# Nanobody mutations against an OmpR/PhoB-type domain

A phenylalanine on a loop is the most distinctive residue of this site on the target, an OmpR/PhoB-type domain-containing protein from Brucellaceae. Beside it lies a helical surface that mixes alanines with polar and charged side chains. All structures and binding effects described here are computed, and none is measured.

Target sequence: MERNPTIELEDAPLTRGQKNIVDALAAIYPRRIYINDLVDNVYAFDPNGGPDNAHNTVRVQISHLRKRLPSYGWTIPMNHRGAGNHGYYCLEPVANDNVPAADRRAAA

Starting nanobody: QLQLVESGGGLVQAGGSMRLSCAASRNVGSFLTGWHRQAPGKQRELVAKIFSSSPTYADSVKGRFTISRDNTKNTVYLQMNSLKVEDTAVYYCAARDYSEAEPYWGQGTQVTVSS

Structure prediction before any mutation:
């Protein structure tokens, strides 16, 4: 495993909610995670377990991340099965050397 | 199996500074670690957290508090500057391995900011 998304995405200009999701996915890279477990990880330090609509909140932020992350050399693949809140999520590197201009560098 | 022990709390005047320490019983470099606080009659709230070298802060403390971690000492720090009376609370250290379901919590240390 040569890429480290925790290091490579450290400087990405993410909102607090987006950063929580990226940190949770980066911690388990390259593994994938089911939405229920991802939501639990995102809100791990929230004493109330997150907002009432936590699954939808996470899915919306993933939609925004899919637009933003490729500029930094990463993606969250579209890999949903069945109802939208039961899918699996992971980080994958953008496979092409012609990554968007915002790509910083490969991890050392 | 992971123990967290907070220290460094006490009484401080408004505008003052204080550093909290959280000693972990083993290496927490791969953990999400952080500080929460609970004032009387209020819910516990996140103050600061750090994963790897990337900190996140509550808006109410941003610019005044700094979280850091020394993995050689298994210790997480919270440097609190420009303290206000509303910062008065019990401060708790927390650590979570993302592969585990439950975070670990310390027992808490009281911080009292007097005017």
């Amino acid at each position: 495993m040569e890429r480290n998304p925790t290091i490579e995405l450290e400087d990405a200009p993410l909102t607090r909610g987006q950063k929580n999701i990226v940190d949770a996915l980066a911690a388990i890279y390259p593994r994938r995670i089911y939405i229920n477990d991802l939501v639990d990880n995102v809100y791990a330090f929230d004493p109330n377990g997150g907002p009432d609509n936590a699954h939808n909140t996470v899915r919306v932020q993933i939609s925004h991340l899919r637009k933003r992350l490729p500029s930094y050399g990463w993606t969250i693949p579209m890999n949903h099965r069945g109802a939208g809140n039961h899918g699996y999520y992971c980080l994958e590197p953008v496979a092409n050397d012609n990554v968007p201009a915002a790509d910083r560098r490969a991890a050392a | 199996q992971l123990q967290l022990v907070e220290s460094g709390g006490g009484l401080v005047q408004a505008g003052g500074s204080m550093r909290l320490s959280c000693a972990a019983s083993r290496n927490v470099g791969s953990f999400l670690t952080g500080w929460h606080r609970q004032a009387p009659g209020k819910q516990r709230e996140l103050v600061a957290k750090i994963f790897s070298s990337s900190p996140t802060y509550a808006d109410s403390v941003k610019g005044r508090f700094t979280i850091s971690r020394d993995n050689t000492k298994n210790t997480v720090y919270l440097q609190m500057n420009s303290l206000k009376v509303e910062d008065t609370a019990v401060y708790y250290c927390a650590a979570r391995d993302y592969s585990e379901a439950e975070p670990y919590w310390g027992q808490g240390t009281q911080v009292t900011v007097s005017s």

Numbering runs sequentially along each chain and follows no antibody scheme. The phenylalanine is target Phe45, initially surrounded by binder Leu32, His36, Leu46, Lys49, Ala94 and Arg96. Mutations are always in the binder, and each candidate is made from and compared with the incumbent, the best design so far.

## CDR2 and the surrounding binding face

Phe51Pro gives a predicted loss. In the incumbent, this CDR2 ring rests on target Thr6, Asp23 and Ala27, whereas the candidate has no reliable pose. Proline offers less surface and restricts the backbone, and either could matter. The starting design stays.

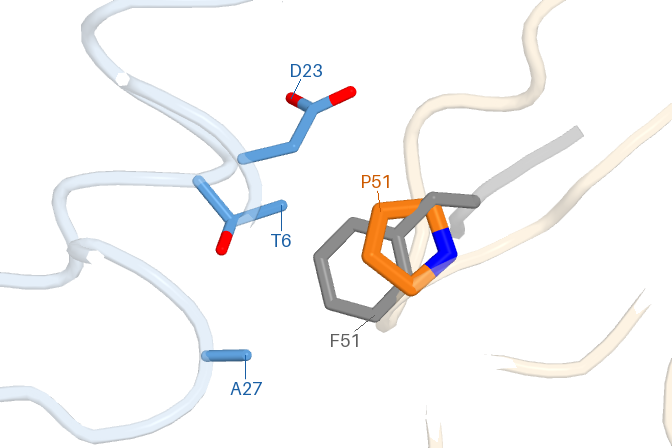
Phe51Pro beside target Thr6, Asp23 and Ala27, with the old side chain gray, the new one orange and the target's residues blue. Each close-up shows one of several predicted models, with close polar atoms joined by dashes; the discussion ignores those that don't recur across predictions.

Ser53Gly/Pro55Leu/Tyr98Pro is computed to be unfavorable and is dropped. Binder Ser53 hydrogen-bonds to target Glu10, Pro55 has no lasting contact, and Tyr98 in CDR3 covers target Ala24, Ala27 and Asn41. The candidate cannot be placed with confidence. Losing the ring is a plausible cause, though no mutation is isolated.

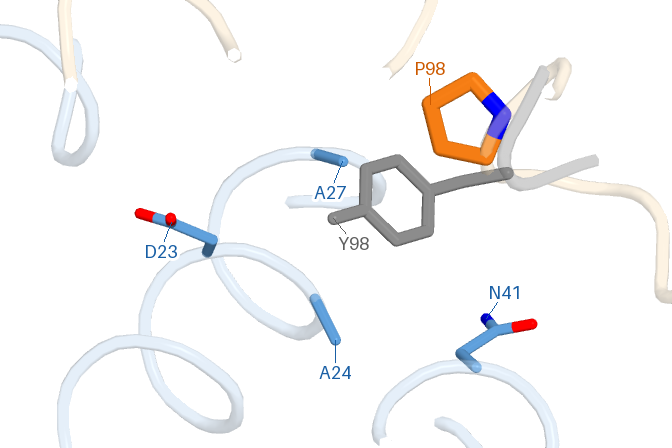
Tyr98Pro, laid onto the incumbent's pose, near target Asp23, Ala24, Ala27 and Asn41.

With Thr33Phe/Pro55Glu/Tyr98Lys, predicted binding is reduced, and the incumbent stands. Binder Thr33 in CDR1 only grazes target Phe45, and the new contacts are uncertain. A charged lysine seems a poor cover for the target's alanines, but the other mutations may contribute.

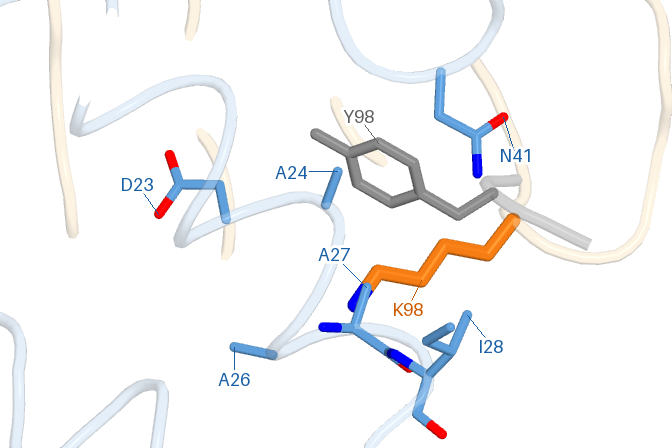
Tyr98Lys, laid onto the incumbent's pose, near target Ala24, Ala27, Ile28 and Asn41.

Phe51Trp/Ser54Tyr/Ala94Asn is predicted to impair binding and is set aside. It enlarges the CDR2 ring, replaces a serine hydrogen-bonded to target Lys19, and puts a polar amide where a CDR3 methyl meets target Phe45. Crowding is possible, but there is no dependable pose to show it.

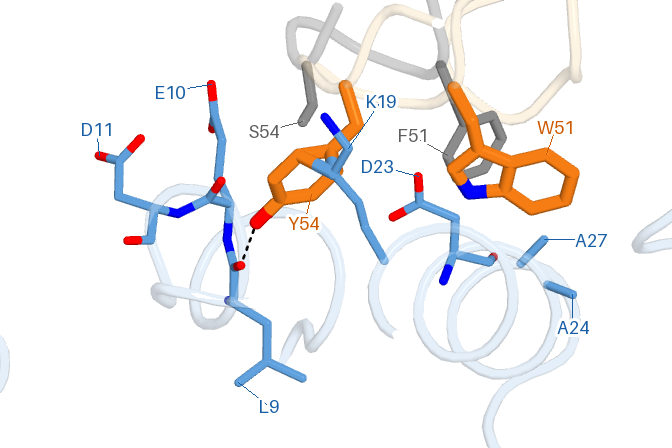
Phe51Trp and Ser54Tyr near target Glu10, Lys19, Asp23 and Ala27.

Leu32Phe/Thr56Asp brings a predicted loss and is not kept. Binder Leu32 in CDR1 lies against target Phe45, and Thr56 in CDR2 against target Arg16. Aspartate should suit an arginine, so suspicion falls on the bulkier residue at 32, although the candidate's placement is unresolved.

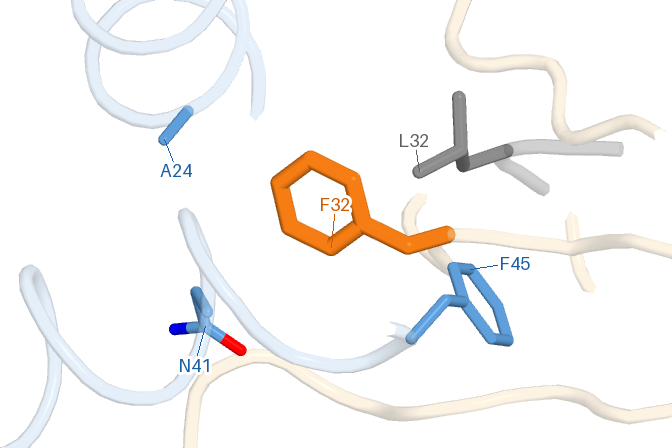
Leu32Phe with target Ala24, Asn41 and Phe45.

Phe51Leu alone is computed to be unfavorable, leaving the incumbent in place. The packing on target Thr6, Asp23 and Ala27 gives way to an uncertain pose. Leucine is still hydrophobic, which suggests that this patch needs the shape of the phenyl ring too.

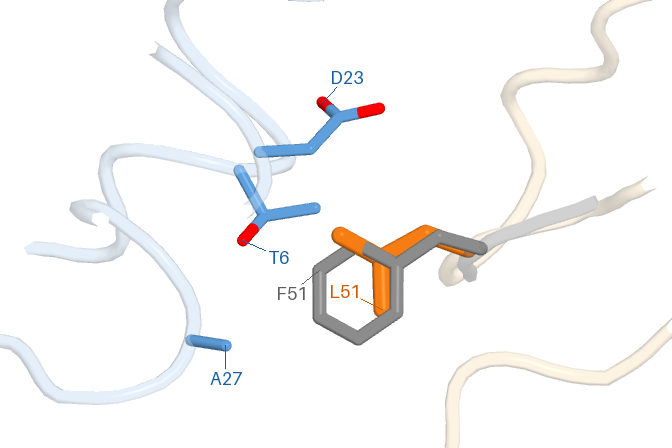
Phe51Leu with target Thr6, Asp23 and Ala27.

## CDR3 and the surroundings of target Phe45

For Ala95Asp, predicted binding is reduced, and the mutation is dropped. This CDR3 alanine only brushes target Phe45, and the candidate has no trustworthy pose, so contacts explain little. A charge near the ring's nonpolar surroundings may be costly.

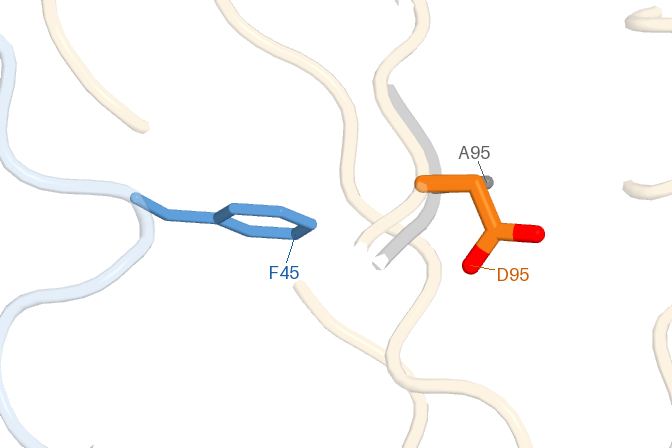
Ala95Asp, laid onto the incumbent's pose, near target Phe45.

Arg96His gives a large predicted gain and becomes the incumbent. The CDR3 arginine hydrogen-bonds to target Asn41 and lies against Asn41, Ala44 and Phe45. Histidine keeps the hydrogen bond and the contacts with Ala44 and Phe45, while binder Pro103 now settles against target Ala44. So modest a change in contacts does not fully explain the gain. A compact, mostly neutral ring may fit here better than a long, flexible cation.

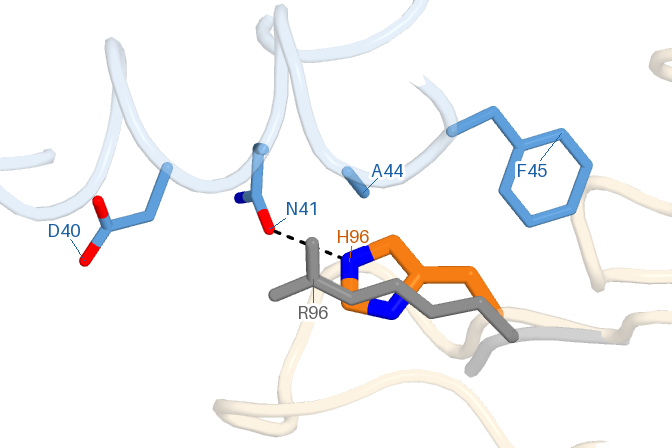
Arg96His with target Asp40, Asn41, Ala44 and Phe45.

Thr33Val/Ser53Arg/Tyr98Phe leaves predicted binding essentially unchanged and is not adopted. Valine, like threonine, skims target Phe45. Binder Ser53 hardly reaches target Glu10 in this incumbent, and arginine forms a salt bridge there without a net benefit to the candidate. Binder Phe98 retains the packing on target Asp23, Ala24, Ala27 and Asn41 and the backbone hydrogen bond to Asn41, so the tyrosine hydroxyl appears dispensable.

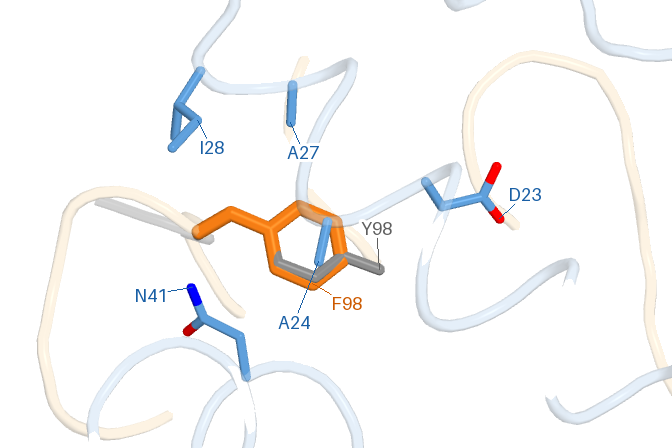
Tyr98Phe with target Asp23, Ala24, Ala27, Ile28 and Asn41.

Leu32Asn/Phe51Met/Thr56Ser is computed to be strongly unfavorable and is discarded. The original side chains pack, respectively, against target Phe45, the Thr6, Asp23 and Ala27 patch, and Arg16. No credible pose remains. Each mutation sheds nonpolar surface or rigidity, and their shares cannot be separated.

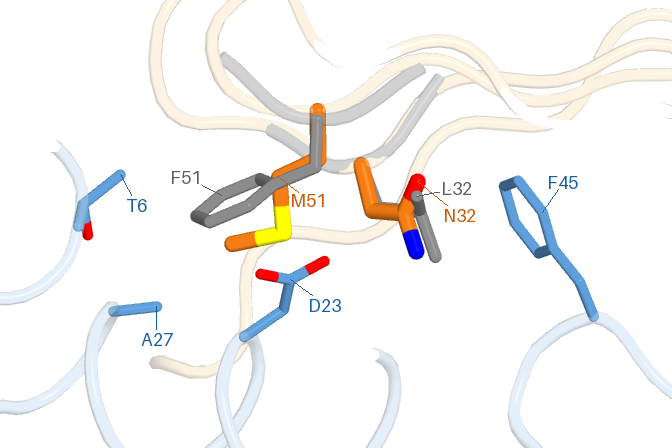
Phe51Met and Leu32Asn, laid onto the incumbent's pose, near target Thr6, Asp23, Ala27 and Phe45.

Tyr98Leu produces a large predicted loss, so tyrosine stays. Its ring spans target Asp23, Ala24, Ala27 and Asn41, while the leucine candidate cannot be positioned reliably. Given the tolerance of phenylalanine, a flat aromatic face looks important.

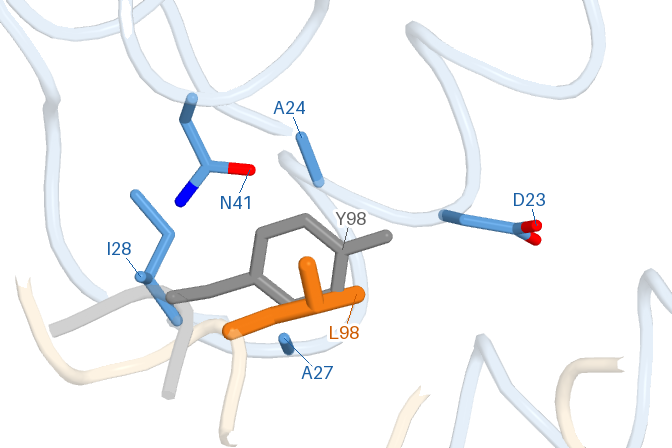
Tyr98Leu with target Asp23, Ala24, Ala27, Ile28 and Asn41.

After Thr33Met, predicted binding is about the same, and the incumbent holds. The longer side chain makes only the same glancing contact with target Phe45.

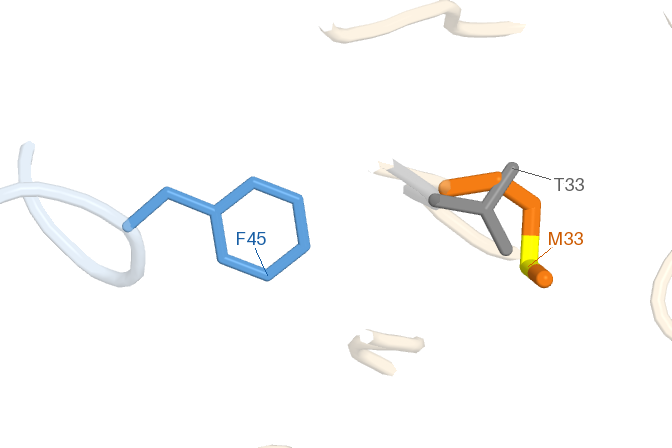
Thr33Met near target Phe45.

Tyr98Ile is predicted to impair binding severely and is rejected. Tyrosine's contacts around target Ala24, Ala27 and Asn41 again give way to an unresolved pose. Like leucine, branched isoleucine probably cannot cover these small side chains as a ring does.

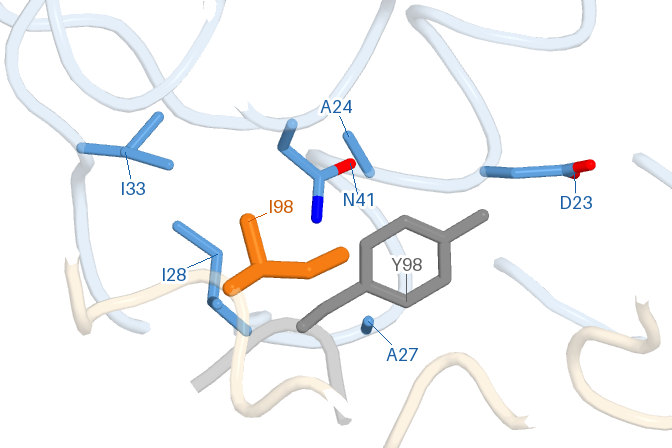
Tyr98Ile with target Asp23, Ala24, Ala27, Ile28 and Asn41.

Thr33Ile/Lys49Leu/Pro103Leu gives a large predicted loss and goes no further. In CDR2, Leu49 still meets target Phe45 but lacks lysine's hydrogen bond to target Asn20. Binder Ile33 and Leu103 make no persistent contact, so proline's packing on target Ala44 and Phe45 disappears.

Elsewhere, binder His36 loses its hydrogen bond to the target Phe45 backbone. Target Arg16 loses both its hydrogen bond to the binder Tyr57 backbone and its salt bridge with binder Asp59. Such scattered losses suggest that the whole binder shifts.

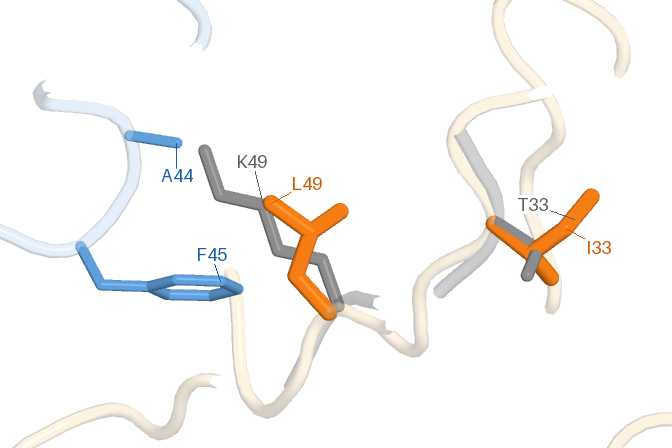
Lys49Leu and Thr33Ile near target Ala44 and Phe45, with the old binder laid onto the new pose.

## The CDR2 edge and the end of CDR3

With Ser53Gly/Thr56Asp, predicted binding is improved, and both mutations carry forward. Binder Asp56 keeps threonine's packing on target Arg16 and adds a salt bridge, while binder Asp59 gives up its own bridge to that arginine. Gly53 turns a marginal contact with target Glu10 into a backbone hydrogen bond. Binder Ser52 also gains hydrogen bonds to target Glu10 and, through its backbone, Lys19.

Glycine may let the loop settle closer while aspartate supplies a complementary charge, but neither effect is isolated. Both mutations appear earlier in unfavorable candidates, with different partners and a different incumbent.

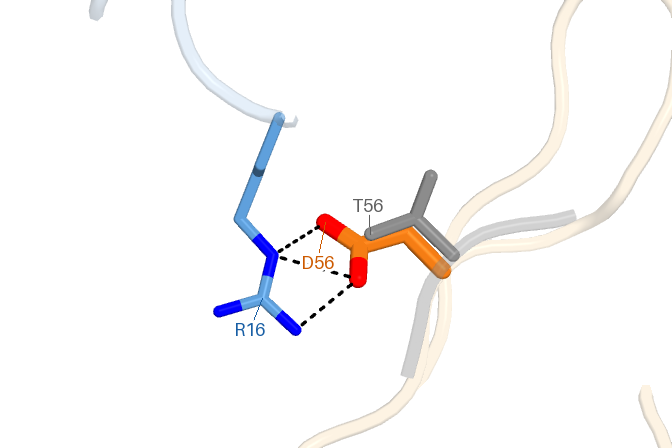
Thr56Asp with target Arg16.

Thr33Met/Ala101Val is computed to be roughly neutral and is not retained. Binder position 33 still just grazes target Phe45, and neither alanine nor valine at CDR3 position 101 holds a contact with the target.

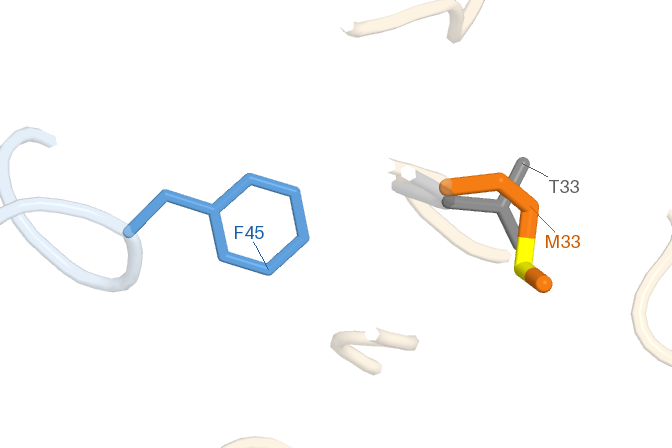
Thr33Met beside target Phe45.

Ser52Tyr/Ala101Val/Pro103Thr yields a predicted gain and becomes the incumbent. Binder Tyr52 trades serine's hydrogen bonds to target Glu10 and Lys19 for packing on target Thr6 and Ile7, while binder Ser54 picks up a hydrogen bond to Lys19. In CDR3, Val101 now rests on target Asp37 and Asn41, Thr103 only brushes target Ala44 and Phe45, and Tyr98 loses its contact with target Asp23.

The added packing plausibly outweighs these losses. Because Val101 makes no lasting contact in the preceding candidate, replacing the proline may free the loop to bring it in. The credit cannot be divided among the mutations.

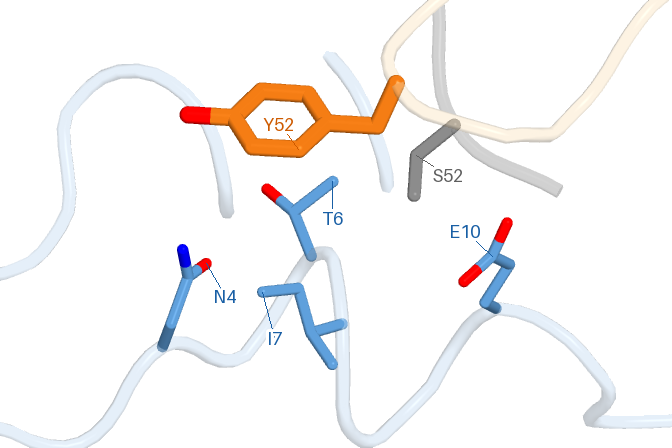
Ser52Tyr with target Asn4, Thr6, Ile7 and Glu10.

## The whole interface

The best design overall carries Ser52Tyr/Ser53Gly/Thr56Asp/Arg96His/Ala101Val/Pro103Thr. It shows a large predicted gain over the start, with a confidently modelled interface.

Final nanobody: QLQLVESGGGLVQAGGSMRLSCAASRNVGSFLTGWHRQAPGKQRELVAKIFYGSPDYADSVKGRFTISRDNTKNTVYLQMNSLKVEDTAVYYCAAHDYSEVETYWGQGTQVTVSS

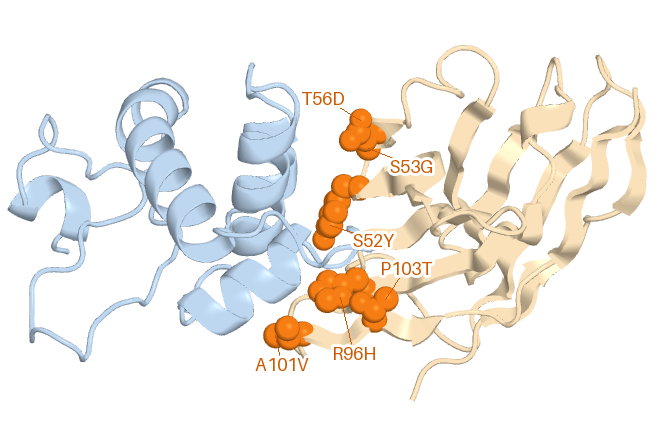
The final complex, with the target pale blue, the binder pale orange and side chains that differ from the start as orange spheres.

The predictions favor enclosing target Phe45 with binder Leu32, His36, Leu46, Lys49, Ala94 and His96, with Lys49 also hydrogen-bonding to target Asn20. The compact histidine at 96, hydrogen-bonded to target Asn41, is the clearest single improvement. Around target Ala27 they favor flat rings: phenylalanine at binder position 51, and tyrosine or probably phenylalanine at 98.

On the evidence of combined mutations, they also favor binder Asp56 opposite target Arg16, Gly53 beside target Glu10, and extra packing from binder Tyr52 and Val101. Binder position 33 offers little. They disfavor proline or leucine at 51, aliphatic replacements at 98 and an acid at 95. Changing Leu32, Lys49 or Ala94 also looks risky, although that evidence comes only from combinations.